The target was a carrier domain-containing protein from Caenispirillum salinarum.

Target sequence: MTTTAATDLRAAVIDELRALTPETDPADIPEDADIREALDFDSMDVLNFVTGLSKRLNVDIPERDVPEVLTIAGAVAYLTEASG

Starting nanobody, numbered sequentially along the chain: EVQLVESGGGLVQAGGSLRLSCAASGFTVSDHVMYWYRQAPGKEREWVAAILRGDDTLYADSVKGRFTISRDNSKNTVYLQMNSLKPEDTAVYYCNVRIREGDGILEHYWGQGTQVTVSS

Predicted complex (target, then binder):
Amino acid sequence: MTTTAATDLRAAVIDELRALTPETDPADIPEDADIREALDFDSMDVLNFVTGLSKRLNVDIPERDVPEVLTIAGAVAYLTEASG
Amino acid sequence: EVQLVESGGGLVQAGGSLRLSCAASGFTVSDHVMYWYRQAPGKEREWVAAILRGDDTLYADSVKGRFTISRDNSKNTVYLQMNSLKPEDTAVYYCNVRIREGDGILEHYWGQGTQVTVSS
């Protein structure tokens, strides 16, 4: 079931972001918005996000791939190919 | 060699519809996430839609409910059905795929684009 897989990945992405930003609910930002701007993330926040995704989903996200996961939509798409 | 060729663009009145095609060669479209982007004059290229390997789809907020991405694996082709078009949809539309090469780098491949012009 195709919608269930993307929905599960989106939920995981949002949960990891939510842990890092108590002021803004990540479910309320556009999926194509840069999380550094929309959530006021600095480089440590981005590192914690990527590390959290990697641990939760058991996926290696190399540093050179980080630009691919800086939006919710980008992260979901990346994780779909990476976990595949 | 990886190639992407967009077609189907044109001039259409606001409220109208167009269907874009992206014919791919050098790889199998069902093995990858396929993307549509667009670039309006004087603006940065922006993401529009994606179709995932399992056929789940993702859309930019500005196009949700109006655009539909799909693919036909027998033709190795991706489509973007655009309905309820607005002047702000005017842009060059690009097909994109990201393929991991042997050096570990995720390479972006782009077509040359197809112009969509929506008149009021």
């Amino acid at each position: 079931m195709t919608t269930t897989a993307a929905t599960d990945l989106r939920a995981a992405v949002i949960d990891e972001l939510r842990a890092l930003t108590p002021e803004t609910d990540p479910a309320d930002i556009p999926e194509d918005a840069d999380i550094r701007e929309a959530l006021d993330f600095d480089s440590m926040d981005v590192l914690n996000f990527v590390t959290g995704l990697s641990k939760r989903l058991n996926v290696d996200i190399p540093e050179r791939d980080v630009p691919e996961v800086l939006t919710i939509a980008g992260a979901v798409a990346y994780l779909t190919e990476a976990s595949g | 060699e990886v190639q992407l060729v967009e077609s189907g663009g044109g001039l259409v009145q606001a409220g109208g519809s167009l269907r874009l095609s992206c014919a791919a060669s050098g790889f199998t479209v069902s093995d990858h996430v396929m993307y549509w982007y667009r670039q309006a004059p004087g603006k940065e290229r922006e993401w529009v839609a994606a179709i995932l390997r399992g056929d789940d789809t993702l859309y930019a907020d500005s196009v949700k409910g109006r655009f539909t991405i799909s693919r036909d694996n027998s033709k190795n082709t991706v489509y973007l059905q655009m309905n309820s078009l607005k002047p702000e949809d005017t842009a060059v539309y690009y097909c994109n795929v990201r393929i991991r090469e042997g050096d570990g780098i995720l390479e972006h491949y782009w077509g040359q684009g197809t112009q969509v012009t929506v008149s009021s």

All structures and changes in binding were predicted by computation, and none was confirmed by measurement.

In the first trial, the Arg53Lys variant was predicted to bind about as tightly as the parent sequence. Arg53, in the binder's CDR2, had rested against target Glu81 and hydrogen-bonded to its backbone. Lysine lost the hydrogen bond but kept the packing, which suggested that a long, positively charged side chain sufficed beside this acidic residue. The mutation was not retained.

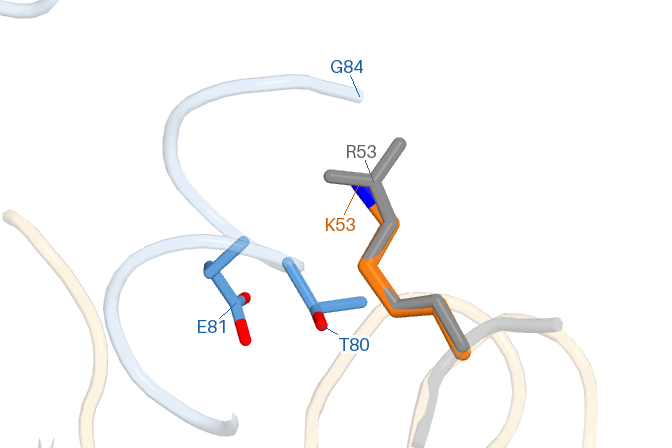
Arg53Lys near target Thr80, Glu81 and Gly84, with the old side chain gray, the new one orange and target residues blue. Each close-up shows one of several predicted models, with close polar atoms joined by dashes; the text counts only contacts that most of the models share.

In trial 2, His32Asn with Arg53Ser was a large loss for predicted binding, and no reliable complex could be modelled. His32 in CDR1 and Arg53 had both hydrogen-bonded to target Glu81. The shorter replacements may have failed to reach it, although their effects could not be separated. The parent sequence was kept.

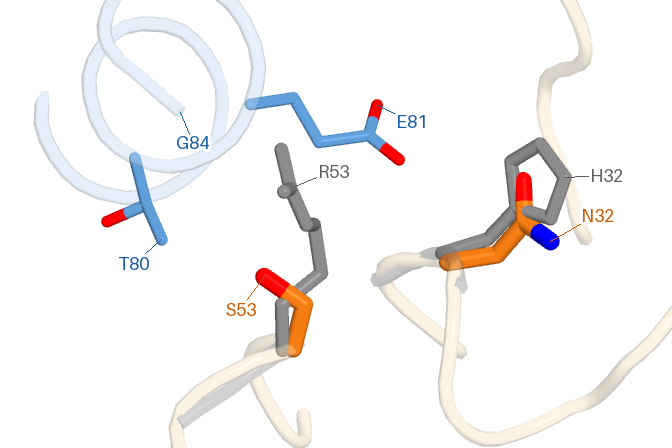
His32Asn and Arg53Ser, superimposed on the earlier pose, near target Thr80, Glu81 and Gly84.

Trial 3, Glu101Tyr, gave approximate parity in predicted affinity and was not adopted. Neither glutamate nor tyrosine at this CDR3 position touched the target consistently, which probably explained why such different side chains were interchangeable.

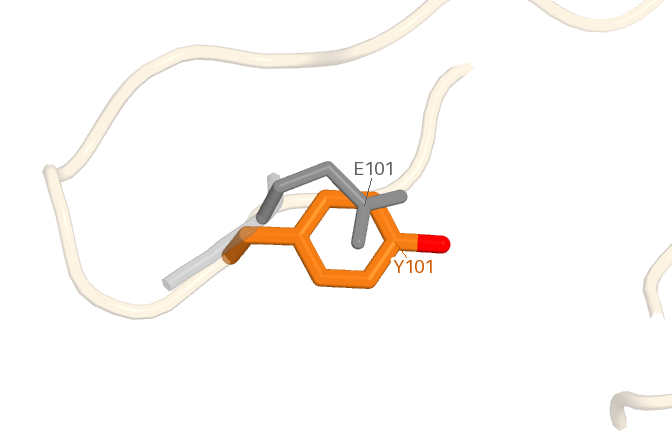
Glu101Tyr, with the old binder superimposed on the new pose and no target residue near enough to draw.

Trial 4 combined Arg100Phe with Glu101Tyr and produced a better binder in the prediction. Arg100, in CDR3, had formed a salt bridge with target Asp65 but also lay near the like charge of target Arg64. Phenylalanine instead packed against target Tyr78, Glu81 and Ala82, plausibly exchanging mixed electrostatics for a good nonpolar fit. Elsewhere, binder His32 gained packing on target Glu81, binder Val33 gained it on target Thr80, and binder Arg53 shifted its packing from Glu81 to Thr80.

Tyr101 still made no lasting contact and had been neutral alone, so Phe100 was the likely source of the gain. The double mutant became the parent sequence.

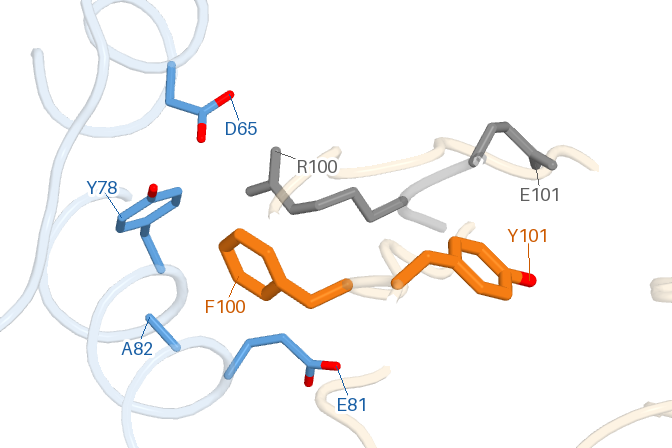
Arg100Phe and Glu101Tyr, shown with target Asp65, Tyr78, Glu81 and Ala82.

The predicted consequence of Leu58Trp, in trial 5, was greatly weakened binding, with no dependable docking arrangement. Leu58, in CDR2, had fitted against target Ala73 and Val76, small hydrophobic residues on a helical surface. Tryptophan was also hydrophobic, but its broad, rigid ring system was probably too large for the space. It was rejected.

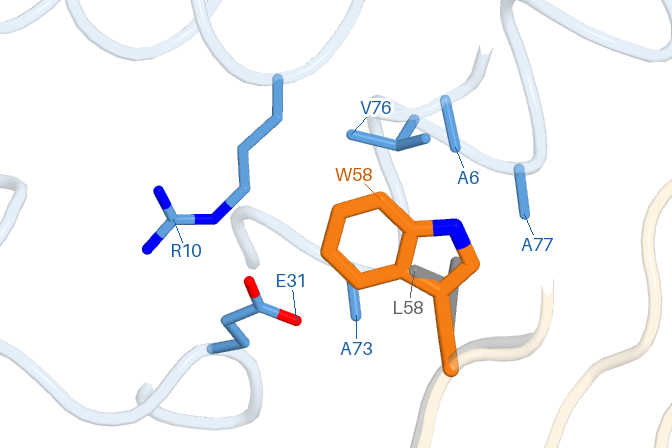
Leu58Trp, superimposed on the earlier pose, with target residues including Ala73, Val76 and Ala77.

In trial 6, Arg98Ile with Phe100Tyr sharply weakened predicted affinity, and the pair was discarded. Binder Arg98, in CDR3, had formed a salt bridge with target Glu68, which isoleucine could not reproduce. Tyrosine added a hydroxyl to the ring that had packed on target Tyr78, Glu81 and Ala82. Either change could have contributed, and no credible complex emerged to distinguish them.

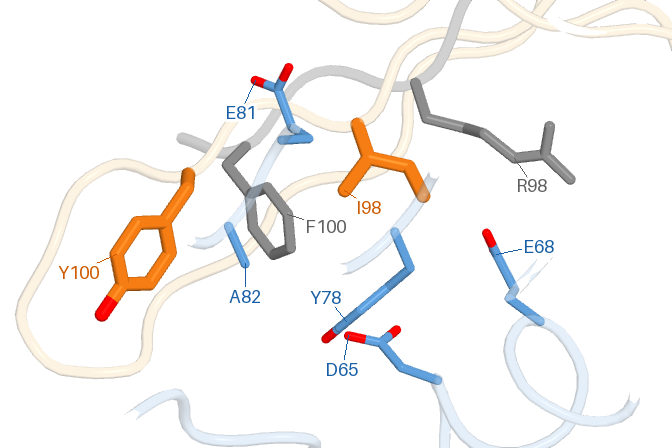
Arg98Ile and Phe100Tyr near target Asp65, Glu68, Tyr78, Glu81 and Ala82.

The Leu52Ile and Leu58Met variant of trial 7 was expected to bind far less tightly than the parent sequence, and its placement was uncertain. Within CDR2, Leu52 had contacted target Ala6 and Ala77, while Leu58 covered target Ala73 and Val76. Both replacements preserved hydrophobicity and approximate size, but isoleucine branches nearer the backbone and methionine is unbranched. Shape therefore seemed to matter at one or both positions, and the leucines stayed.

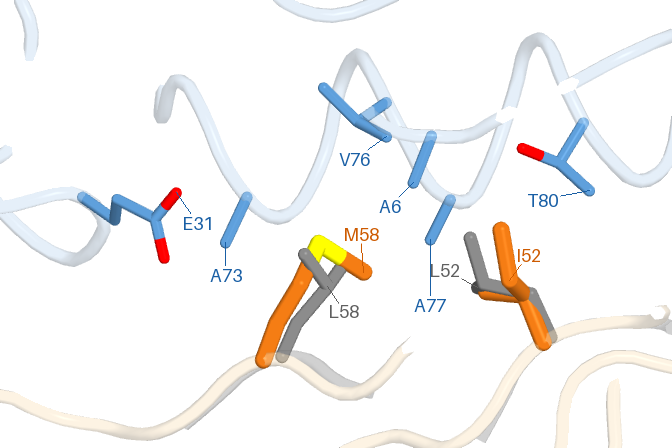
Leu52Ile and Leu58Met, with target residues including Ala6, Ala73, Val76 and Ala77.

In trial 8, Leu58Trp with Phe100Lys was a severe loss for computed binding and was dropped. Lysine removed the binder's aromatic ring from target Tyr78, Glu81 and Ala82, while tryptophan again replaced the leucine facing target Ala73 and Val76. Because Leu58Trp alone had already prevented convincing docking, the same result here revealed little about Lys100.

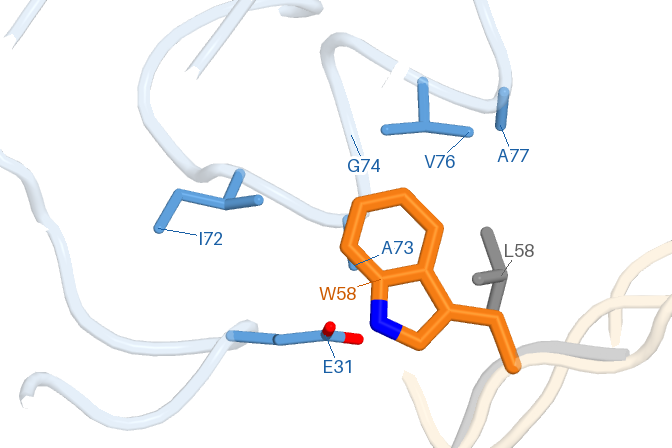
Leu58Trp from the double mutant, superimposed on the earlier pose, with target residues including Ala73, Val76 and Ala77.

Trial 9, Asp56Ala with Phe100Arg, gave a large loss of predicted affinity and no trustworthy complex, so neither was kept. Asp56, in CDR2, had packed against target Ala6 and hydrogen-bonded to its backbone, a bond that a methyl side chain could not make. Arginine took away the Phe100 ring, but it had been compatible with docking before. Indeed, this sequence differed from the trial 3 variant only by Asp56Ala, which pointed to the aspartate as an important anchor.

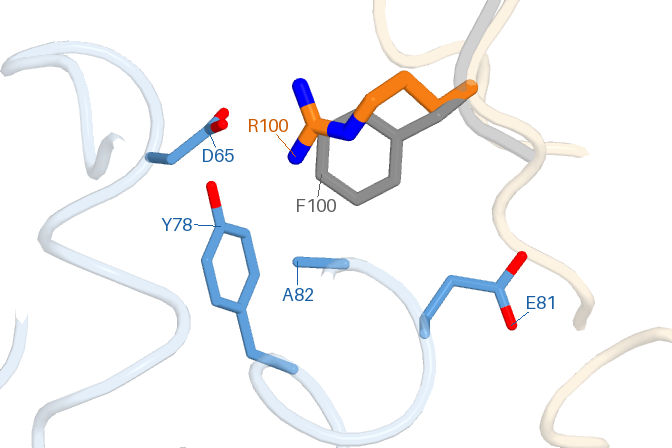
Phe100Arg from the double mutant, superimposed on the earlier pose, near target Asp65, Tyr78, Glu81 and Ala82.

Trial 10, Leu58Tyr, produced a much worse binder in the prediction and was rejected. The variant found no well-defined position on the target. Like tryptophan, tyrosine placed a rigid ring where leucine had met target Ala73 and Val76, reinforcing the inference that this site had little room for aromatic side chains.

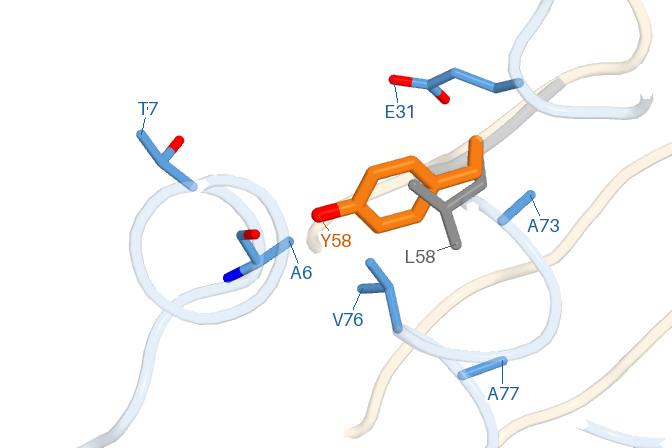
Leu58Tyr, superimposed on the earlier pose, with target residues including Ala73, Val76 and Ala77.

In trial 11, the computed consequence of Arg53Gly with Leu106Ile was greatly weakened binding, without a reliable pose. In the parent sequence, Arg53 packed on target Thr80, hydrogen-bonded to its backbone and formed a salt bridge with target Glu81. Glycine had no side chain to do any of this. Isoleucine also reshaped the CDR3 residue that lay against target Asp65, Glu68 and Tyr78. Their shares of the loss were unknown, and both were discarded.

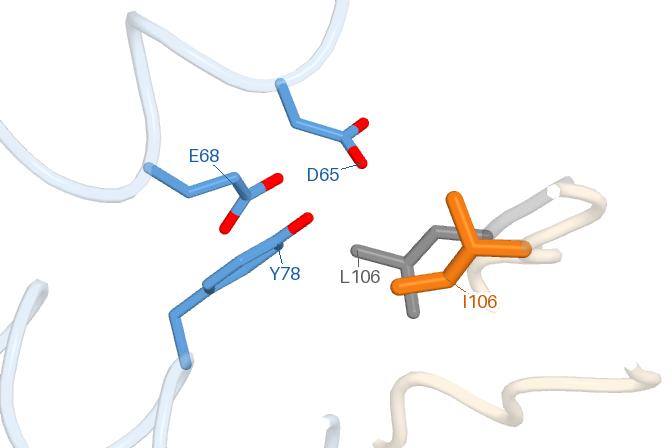
Leu106Ile from the double mutant, superimposed on the earlier pose, near target Asp65, Glu68 and Tyr78.

In trial 12, Arg53Leu with Phe100Arg drastically lowered predicted affinity, left the docking unresolved and was not retained. Arginine again replaced the binder's ring beside target Tyr78, but only Arg53Leu separated this sequence from the trial 3 variant. Leucine offered nonpolar bulk with no charge for target Glu81 and no side-chain donor for the target Thr80 backbone. Given the earlier tolerance of lysine, position 53 appeared to need length and positive charge.

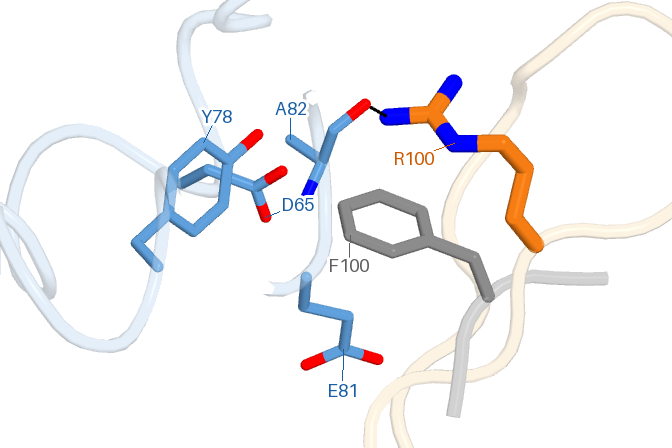
Phe100Arg from the double mutant near target Asp65, Tyr78, Glu81 and Ala82.

Taken alone, the Asp31Glu mutation of trial 13 was predicted to make the binder hold the target more tightly than the parent sequence did. It lengthened a CDR1 side chain by one methylene group while preserving its charge. Both residues only grazed target Glu81, so the contacts did not explain the improvement. This variant became the parent sequence.

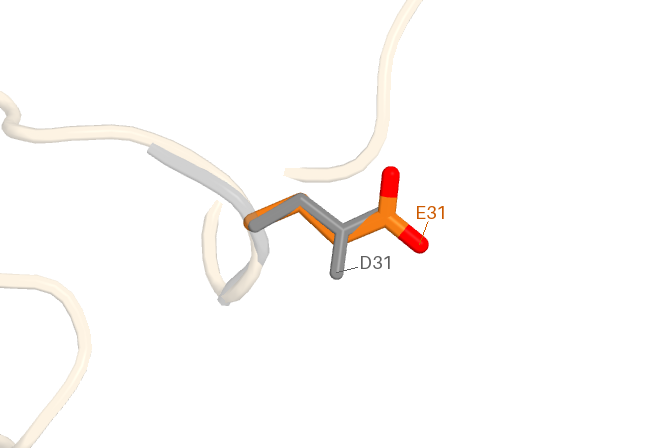
Asp31Glu, with no target residue near enough to draw.

In trial 14, Asp103Gly was a loss for predicted binding, and aspartate was kept. Neither residue made a persistent contact with the target, leaving no direct explanation. Glycine might have loosened CDR3 next to binder Gly104, whose backbone hydrogen-bonded to target Arg64.

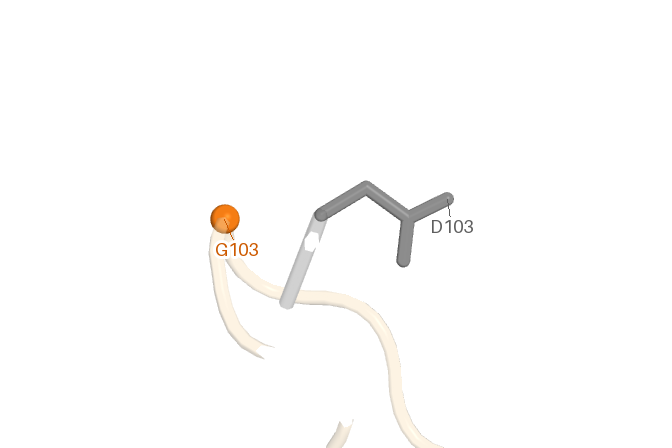
Asp103Gly, with no target residue near enough to draw.

Trial 15, Leu52His with Arg53Ser, gave a steep fall in predicted affinity and no convincing complex. Histidine introduced a polar ring where binder Leu52 had touched the methyl groups of target Ala6 and Ala77. Serine lacked the reach and charge with which binder Arg53 had engaged target Thr80 and Glu81. Either mismatch could have been responsible, and the pair was rejected.

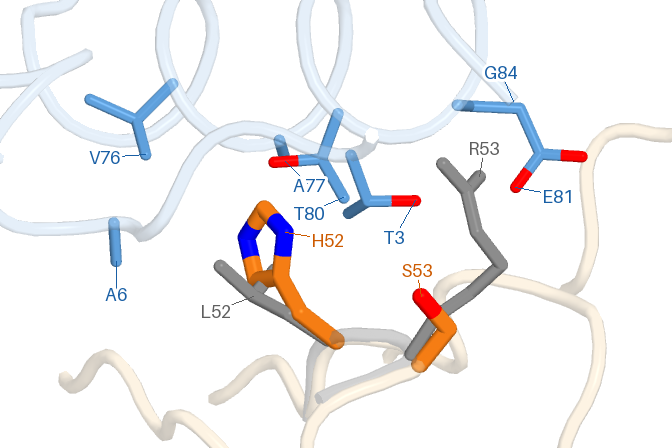
Leu52His and Arg53Ser, superimposed on the earlier pose, with target residues including Ala6, Ala77, Thr80 and Glu81.

Trial 16, Phe100Arg by itself, produced a worse binder in the prediction. Arginine regained the salt bridge with target Asp65 and hydrogen-bonded to target Tyr78, but gave up the ring's packing on Tyr78, Glu81 and Ala82. Binder Gly104 also lost its backbone hydrogen bond to target Arg64, binder Leu106 lost its packing on target Glu68, and framework Asp61 came near the like-charged target Asp32. The new polar bonds apparently did not compensate for the poorer overall fit. This reversal supported the interpretation of trial 4, and Phe100 remained.

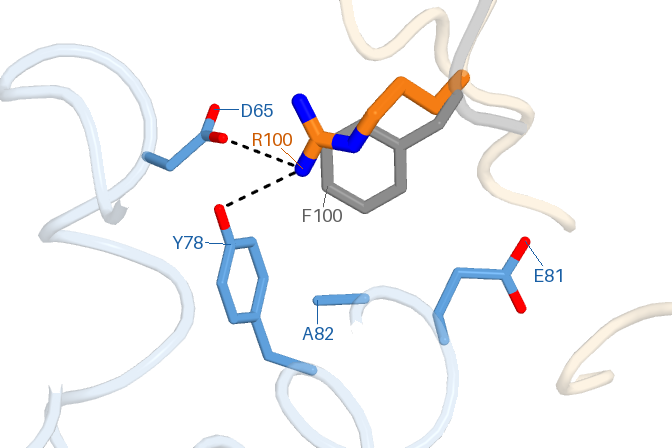
Phe100Arg near target Asp65, Tyr78, Glu81 and Ala82.

The predicted consequence of Gly102Ser with Ile105Pro, in trial 17, was much weaker binding, with the binder's position left in doubt. Binder Gly102 had made no stable contact and Ile105 had only brushed target Arg64, so lost contacts explained little. Removing a glycine and adding a proline both restrict a backbone, and either may have distorted CDR3. Neither was carried forward.

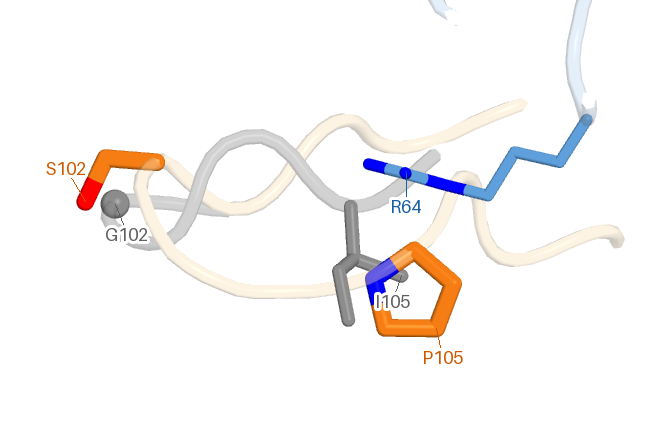
Gly102Ser and Ile105Pro, superimposed on the earlier pose, near target Arg64.

In trial 18, Tyr35Arg greatly weakened computed affinity and yielded no dependable complex. Tyr35, in CDR1, had packed against target Ala77. Although the target carried acidic residues nearby, arginine probably made a poor substitute for an aromatic ring over this small nonpolar side chain. Tyrosine was retained.

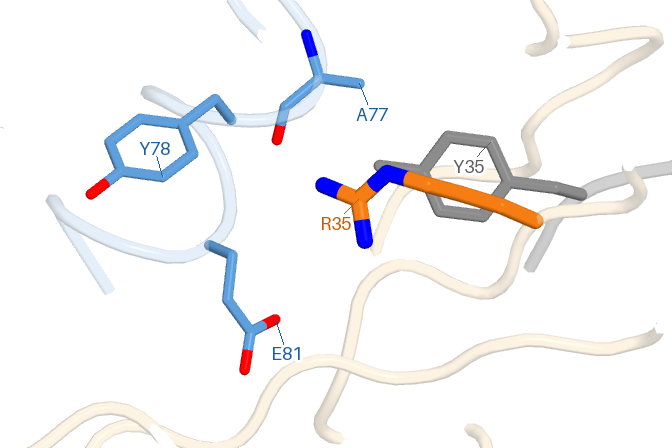
Tyr35Arg near target Ala77, Tyr78 and Glu81.

The Arg98Asp and Gly104Asp variant of trial 19 was expected to bind far less tightly than the parent sequence, and it could not be docked with confidence. Reversing the charge at binder position 98 replaced the salt bridge to target Glu68 with probable repulsion. Aspartate at 104 might have disturbed the backbone geometry that let glycine hydrogen-bond to target Arg64. The effects were not separated, and both mutations were rejected.

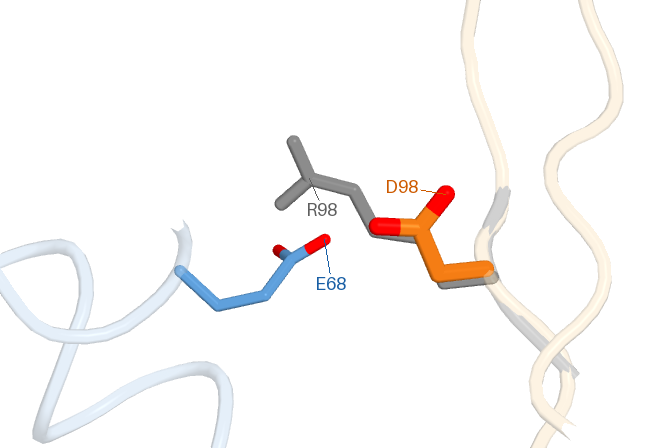
Arg98Asp from the double mutant, superimposed on the earlier pose, near target Glu68.

The best design overall was that of trial 13, carrying Asp31Glu, Arg100Phe and Glu101Tyr. It was predicted to bind far better than the starting nanobody, although its modelled interface was only moderately certain.

Final sequence: EVQLVESGGGLVQAGGSLRLSCAASGFTVSEHVMYWYRQAPGKEREWVAAILRGDDTLYADSVKGRFTISRDNSKNTVYLQMNSLKPEDTAVYYCNVRIFYGDGILEHYWGQGTQVTVSS

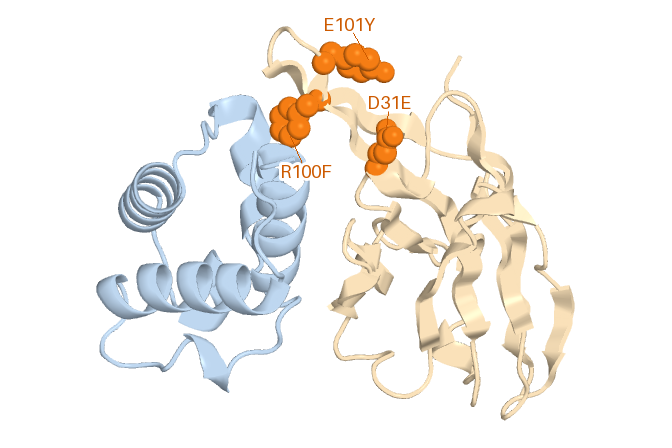
The final complex, with the target pale blue, the binder pale orange and the side chains that differ from the start shown as orange spheres.

For this target, the predictions favored closely fitted nonpolar side chains on the helical surface. These were binder Phe100 against target Tyr78, Glu81 and Ala82, Leu58 against Ala73 and Val76, Tyr35 and Leu52 against Ala77, and Leu106 against Asp65, Glu68 and Tyr78. Binder Val33 and Trp47 also contributed packing but were never varied.

Around this packing, the predictions favored specific polar partners: a long, positive side chain at binder position 53 for target Glu81, and Asp56 for the backbone of target Ala6. The best design also retained binder His32 facing Glu81, Arg98 and His108 facing Glu68, and Gly104 facing Arg64, although none of these was tested alone. Glutamate at binder position 31 was preferred for reasons that remained unclear.

The predictions argued against aromatic rings at binder position 58, arginine at 35 or 100, short or uncharged residues at 53, and alanine at 56. They also urged caution with the CDR3 stretch from 102 to 105, where even a residue without lasting target contact mattered. Positive charge was thus favored only where it met a suitable partner without displacing good packing.